Client: Which surface of the target does this binder cover?

Consultant: The target is a HigB family toxin from a type II toxin-antitoxin system of Dyadobacter. The 63-residue minibinder covers its N-terminal strand, the helix that follows, and several nearby glutamates. All structures and outcomes here are computed, not measured.

Client: Here is the target sequence: MLIEGTRILIKLKLKNQGNTKLTKAIENLIADFESIECISTENFQTLRKDADKVHSNGIYFLNIHHHRVLVLIEFEENEATVLWAGSHDEYVSIFKNNKRSIEKWLKSNNILK

And the starting binder, our first reference: MSEDEIYAIALILHSFRQRILNFYRRILRELEKDPKSKENQKEIKIVKAKIKITVSFFAGLGV

Predicted structure:
Amino acid sequence: MLIEGTRILIKLKLKNQGNTKLTKAIENLIADFESIECISTENFQTLRKDADKVHSNGIYFLNIHHHRVLVLIEFEENEATVLWAGSHDEYVSIFKNNKRSIEKWLKSNNILK
Amino acid sequence: MSEDEIYAIALILHSFRQRILNFYRRILRELEKDPKSKENQKEIKIVKAKIKITVSFFAGLGV
Repeated sequence: MLIEGTRILIKLKLKNQGNTKLTKAIENLIADFESIECISTENFQTLRKDADKVHSNGIYFLNIHHHRVLVLIEFEENEATVLWAGSHDEYVSIFKNNKRSIEKWLKSNNILK
Repeated sequence: MSEDEIYAIALILHSFRQRILNFYRRILRELEKDPKSKENQKEIKIVKAKIKITVSFFAGLGV
């Protein structure tokens, strides 16, 4: 499938080259999305059982070795877009571990209306 | 080269990787609209092989 915004993940990987668990998790995340021929709700749930759905528009948080990745999945378009990535501490600081703060961030970044 | 220059080059190389792969994946999307076509099935195999080669090439560059 198409995956956009992978520059965010490559930046994180290159800044954390000594953290082998994180860099491998980033490589595996990209490879997993790229290997999907057709995304559906069923195969996404199989691929990423750890995915936390945070909005009905197909927006999820994923967990990768003490880091969080925010993705938009467009099932009809067969596309994924990386919206944000950061450490757990950055996630707590920005999103405050609640869906209302997540929605506010999405609106201020023009991802939601 | 400095670490900043190496970092910038890696991001540029990744951008080229994404442009090439997205081009091939858009071709696949169109071909898969008629999966019973034998011409399309042949082209799908060729484009998938090009995707695999492209992924392998940039993996060797670390991007």

Is binding lost with R25H?

Consultant: No, it's predicted to improve, so this candidate becomes the reference. Arg25, in the binder's first helix, lies against target Leu2 and Glu34, forms a salt bridge with Glu34 and hydrogen-bonds to the Met1 backbone. His25 keeps only Leu2, and binder Arg26 and Arg29 each lose a polar contact. These losses don't explain the gain.

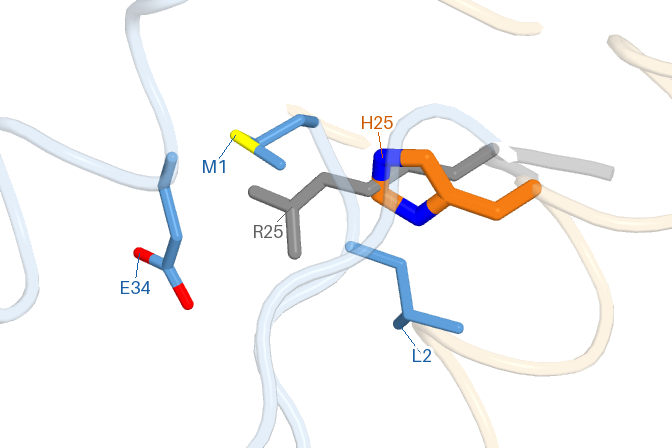
R25H beside target Met1, Leu2 and Glu34, with the old side chain gray, the new one orange and target residues blue. Throughout, dashed lines are the polar contacts of just the one model drawn; some don't hold up in repeat predictions, and the text doesn't count them.

Client: True or false: L11V with R17N would favor binding.

Consultant: False; predicted binding falls sharply. In the first helix, Leu11 nestles against target Arg7, Ile10, Lys11 and Leu14, while Arg17 pairs with target Glu34. The candidate has no reliable placement. Shorter hydrophobic reach, lost charge or both could be responsible.

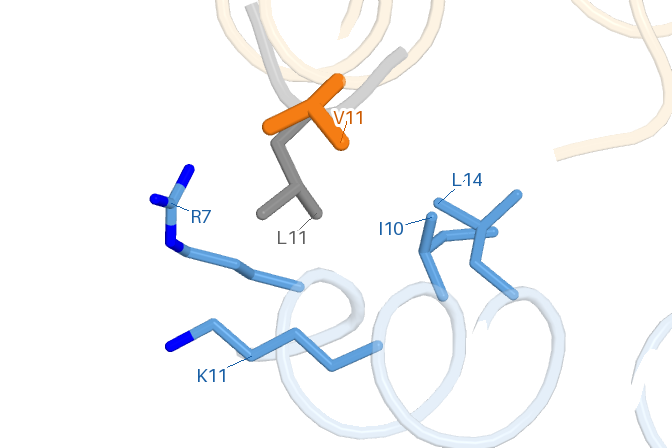
L11V laid onto the earlier pose, near target Arg7, Ile10, Lys11 and Leu14.

Client: Does Y7L make a better or a worse binder?

Consultant: A better one, as modelled, and it's kept. Tyr7, early in the first helix, touches target Lys11, Leu14 and Lys15. Leucine retains the first two, while binder Ala10 eases off target Leu14. A compact aliphatic group may fit this helical surface more comfortably than a ring.

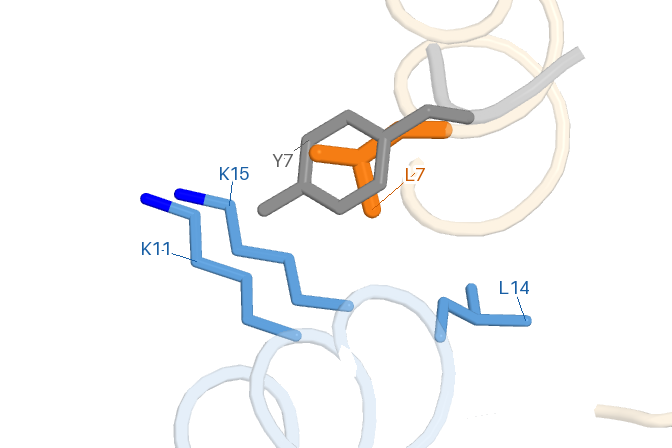
Y7L with target Lys11, Leu14 and Lys15.

Client: Would H14D be expected to raise or lower binding?

Consultant: Neither; it likely stays about the same, and the reference stands. Like histidine, this first-helix aspartate hydrogen-bonds to target Thr6 and rests against Thr6 and Ile10. It adds a bond to the target's Arg7 backbone, and binder His25, Val55 and Val63 gain contacts, without evident benefit.

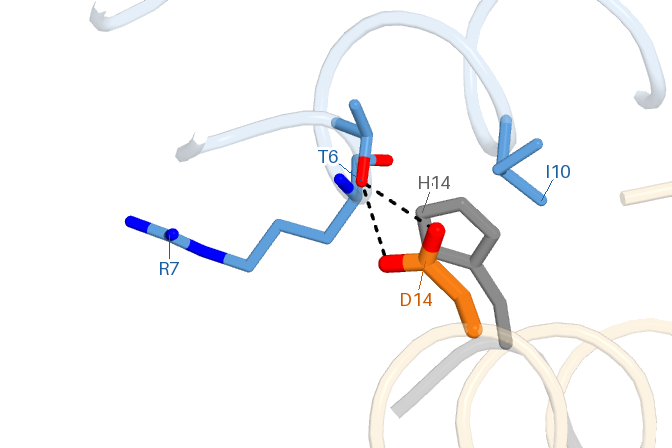
H14D with target Thr6, Arg7 and Ile10.

Client: After I6K and Q18H, how well does it bind?

Consultant: Far less well, by prediction, with no dependable bound arrangement. Both sit in the first helix. Ile6 has no steady target contact, whereas Gln18 hydrogen-bonds to target Thr6 and the Ile3 backbone. Histidine may not reproduce that amide's geometry, though neither mutation is isolated.

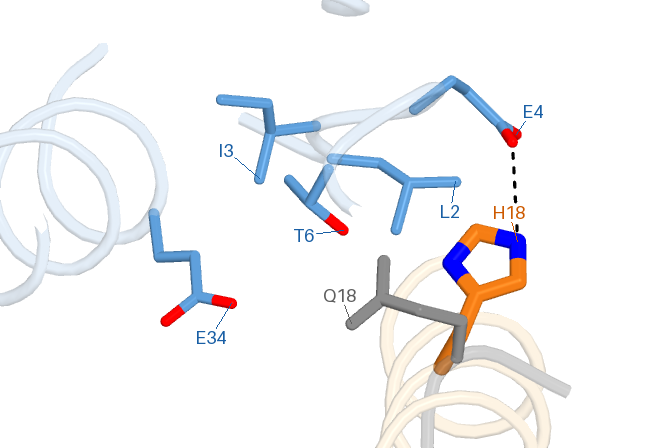
Q18H with target Leu2, Ile3, Glu4, Thr6 and Glu34.

Client: Does R17K improve binding?

Consultant: No, computed binding is much worse. Binder Arg17 bridges to target Glu34, and with lysine the binder no longer docks convincingly. Charge alone seems insufficient in this setting; arginine's reach or hydrogen bonding may matter.

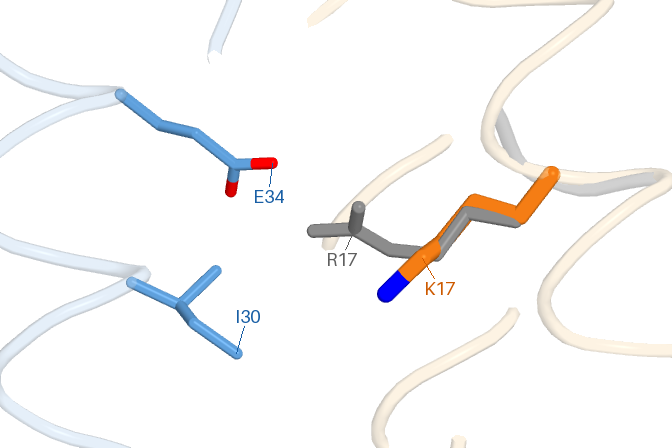
R17K laid onto the earlier pose, near target Ile30 and Glu34.

Client: Is binding lost with R17K and Q18H together?

Consultant: Yes, predicted binding declines steeply, and no clear complex emerges. The mutations alter the binder's links to target Glu34, Ile3 and Thr6 at once. His18 evidently doesn't compensate for Lys17.

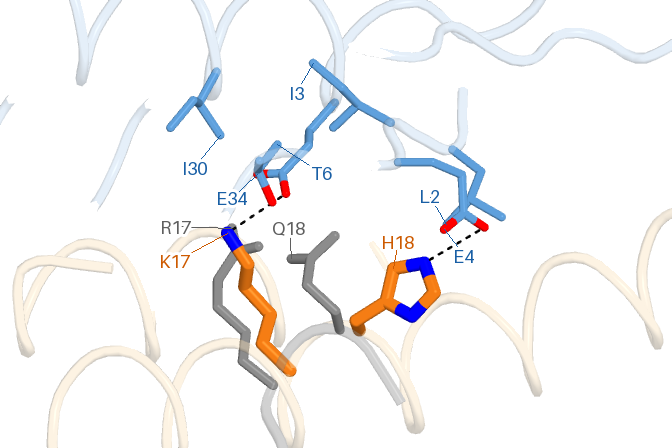
Q18H and R17K with target Ile3, Thr6, Ile30 and Glu34.

Client: True or false: relative to the reference, H14D with R17K would favor binding.

Consultant: True, in the prediction, and both carry forward. Binder Lys17 keeps the salt bridge to target Glu34, and Asp14 adds its bond to the target's Arg7 backbone. Binder Val55 and Val63 settle against target Glu34 and Ile10, respectively. Alone, one mutation is neutral and the other very harmful, so their effects are coupled. Perhaps the aspartate, about a helical turn away, steadies the lysine.

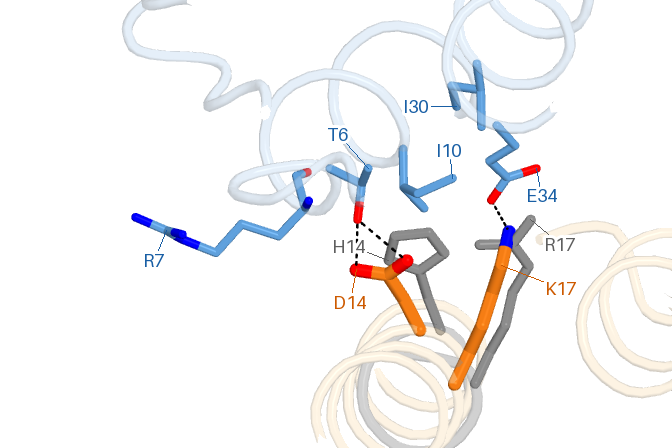
H14D and R17K with target Thr6, Arg7, Ile10, Ile30 and Glu34.

Client: Do V55Y and G62E make it a better or a worse binder?

Consultant: A far worse one, as computed, with no trustworthy placement. Val55, in the second helix, touches target Glu34, and the backbone of loop residue Gly62 hydrogen-bonds to target Lys13. Tyrosine could crowd the interface, or glutamate could restrict a loop shape that glycine permits.

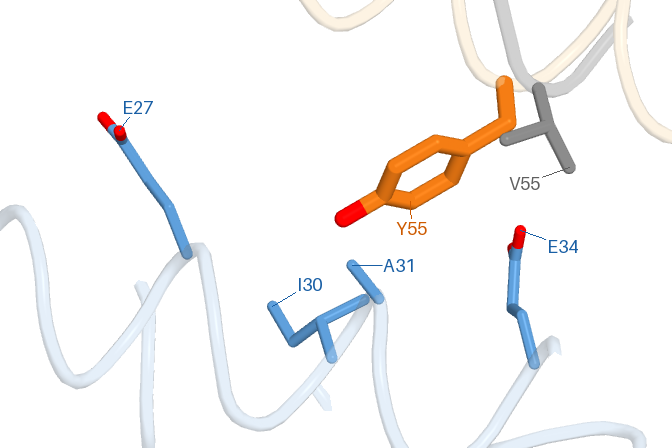
V55Y with target Glu27, Ile30, Ala31 and Glu34.

Client: Would K17H raise or lower binding?

Consultant: It's expected to lower it greatly. Binder Lys17 pairs with target Glu34; with histidine, docking becomes uncertain. Being shorter and mostly uncharged, histidine probably cannot sustain that bridge.

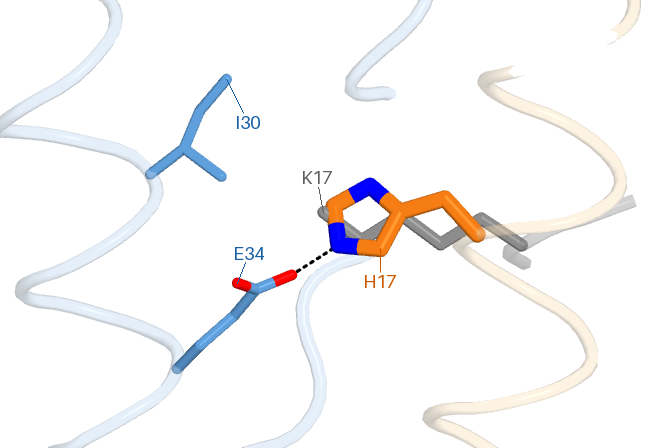
K17H with target Ile30 and Glu34.

Client: How well does it bind after D14H and H25R?

Consultant: Much less well, the predictions say. In the reference, Asp14 bonds to target Thr6 and Arg7, and His25 lies against target Met1 and Leu2. The candidate finds no convincing fit. It recreates the binder's unfavorable His14 and Lys17 pairing, although Arg25 may also contribute.

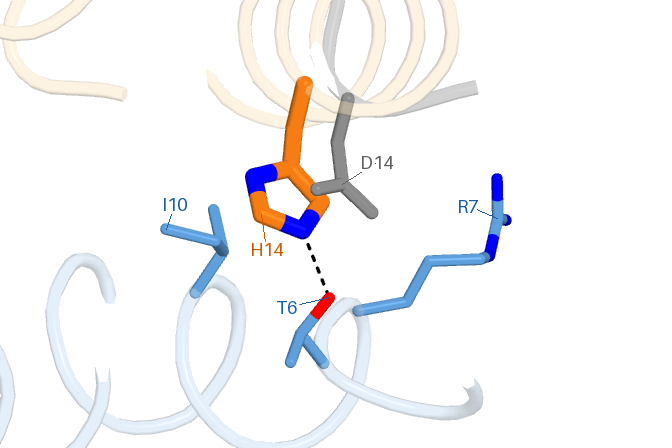
D14H with target Thr6, Arg7 and Ile10.

Client: Does A10Y improve binding?

Consultant: No, it makes modelled binding worse. Ala10, in the first helix, only grazes target Ile10 and Leu14. Tyrosine leans on that leucine, and binder Lys17 and Leu21 gain packing against target Glu34. However, binder Leu11 loses target Lys11, and Asp14 loses its packing against target Thr6 and its bond to Arg7. The ring may wedge the helix out of position.

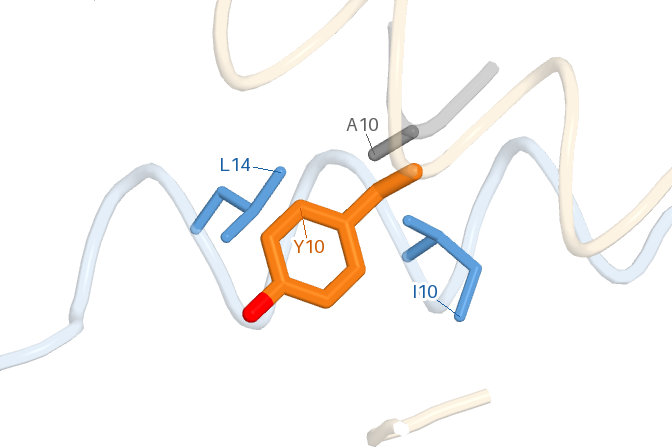
A10Y with target Ile10 and Leu14.

Client: Is binding lost with L7Y and H25R?

Consultant: Yes, predicted binding drops heavily. Binder Leu7 covers target Lys11 and Leu14, and His25 covers target Met1 and Leu2; afterward, no position is well defined. Both mutations undo earlier gains, and their shares can't be separated.

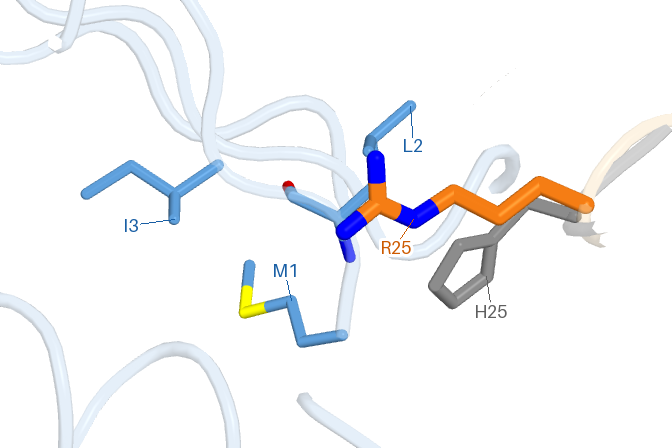
H25R laid onto the earlier pose, near target Met1, Leu2 and Ile3.

Client: True or false: K17L would favor binding.

Consultant: False; it's predicted to disfavor binding strongly, leaving no credible complex. Leucine cannot replace lysine's salt bridge to target Glu34, which again suggests that this carboxylate needs a positive partner.

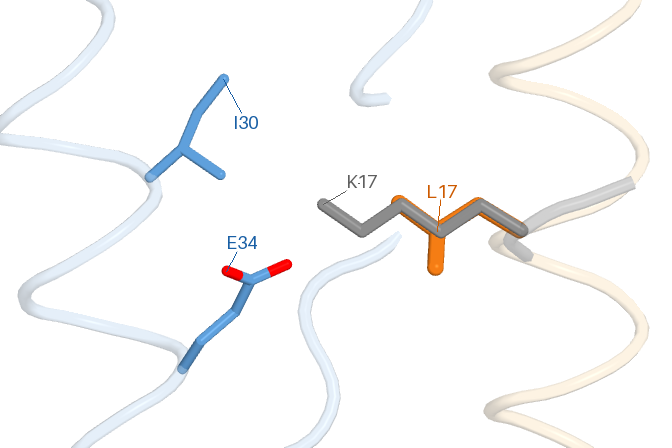
K17L laid onto the earlier pose, near target Ile30 and Glu34.

Client: Is the binder better or worse with D14E and Q18E?

Consultant: Far worse, as modelled, and its placement is unresolved. Both original residues hydrogen-bond to target Thr6. Glu14 may be too long for that arrangement, while Glu18 loses an amide donor and brings negative charge near the target's glutamates. Either could be the cause.

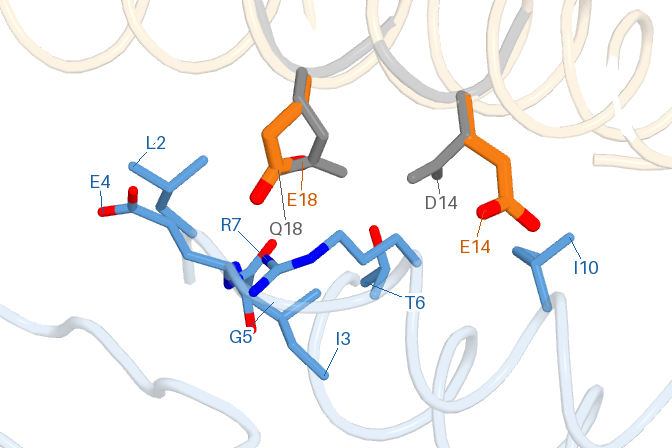
Q18E and D14E laid onto the earlier pose, near target Ile3, Glu4, Thr6, Arg7 and Ile10.

Client: Would I6K with R29K raise or lower binding?

Consultant: Raise it, by prediction, making this the reference. In the first helix, Arg29 only brushes target Glu77, whereas Lys29 bonds to its backbone and forms salt bridges with target Glu77 and Glu79. Binder position 6 just skims target Leu14 either way. The contacts point toward Lys29, but no candidate isolates it.

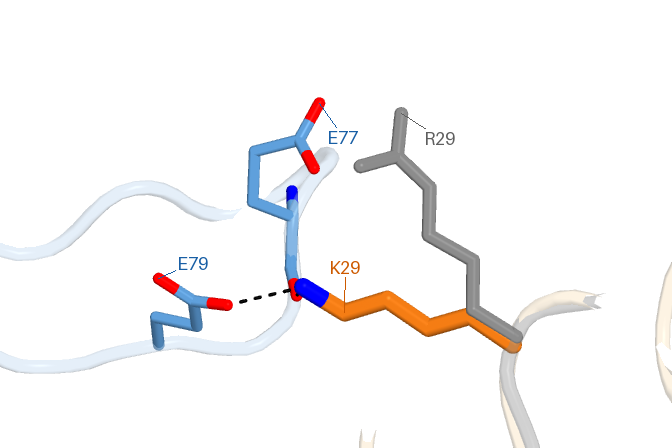
R29K with target Glu77 and Glu79.

Client: After K17R and L21F, how well does it bind?

Consultant: Much less well, as computed, so neither is kept. Arg17 retains the bridge to target Glu34, packs against Glu34 and Thr6, and hydrogen-bonds to Thr6. In the same helix, Leu21 lightly touches target Leu2 and Glu34, whereas phenylalanine presses on Glu34. Binder Lys48 and Val55 gain packing, but Leu7 loses target Lys11 and Val63 loses target Ile10. The added bulk may tilt the binder, though the contacts hardly explain so large a drop.

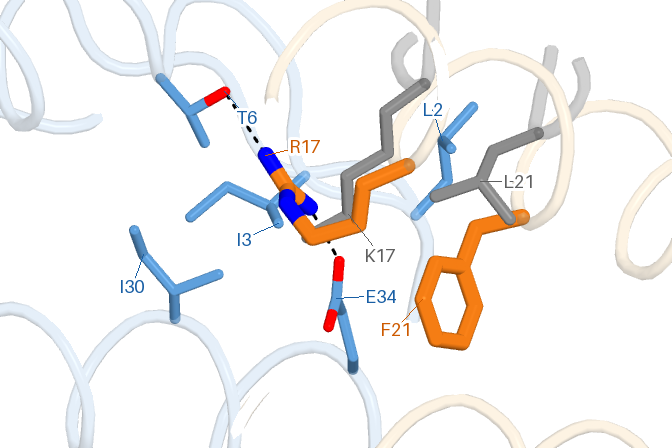
K17R and L21F with target Leu2, Ile3, Thr6, Ile30 and Glu34.

Client: Which design is best overall?

Consultant: The one carrying I6K, Y7L, H14D, R17K, R25H and R29K. It's predicted to bind far better than the start, with a confidently modelled interface. Its sequence is: MSEDEKLAIALILDSFKQRILNFYHRILKELEKDPKSKENQKEIKIVKAKIKITVSFFAGLGV

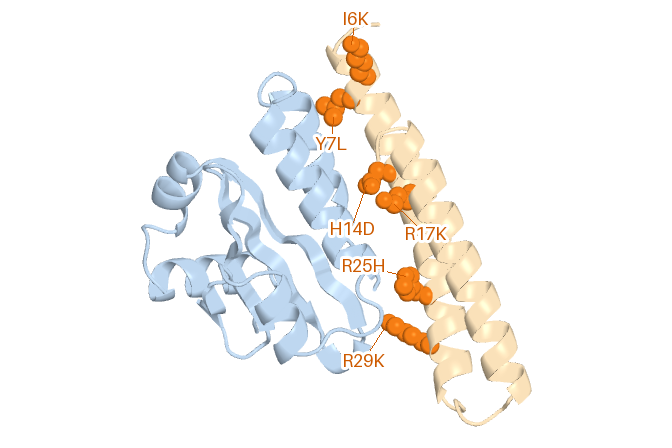
The final complex, with the target pale blue, the binder pale orange and side chains that differ from the start as orange spheres.

Client: What does this target want from a binder?

Consultant: The predictions favor leucines at binder positions 7 and 11 against the target helix around Ile10, Lys11 and Leu14, with a small residue at binder position 10. In the middle, they favor Asp14 and Gln18 hydrogen-bonding to target Thr6 and nearby backbone, and Lys17 pairing with target Glu34, provided Asp14 accompanies it.

Further along, they favor His25 against target Met1 and Leu2, and probably Lys29 by target Glu77 and Glu79. Binder Lys48 bridges to target Glu37, while binder Val55, Gly62 and Val63 complete the interface.

They argue against uncharged residues at binder position 17, Lys17 alongside His14, and tyrosine at 7 or 10. Replacing Gln18 or enlarging positions 21, 55 or 62 also looks risky, though that evidence comes only from paired mutations.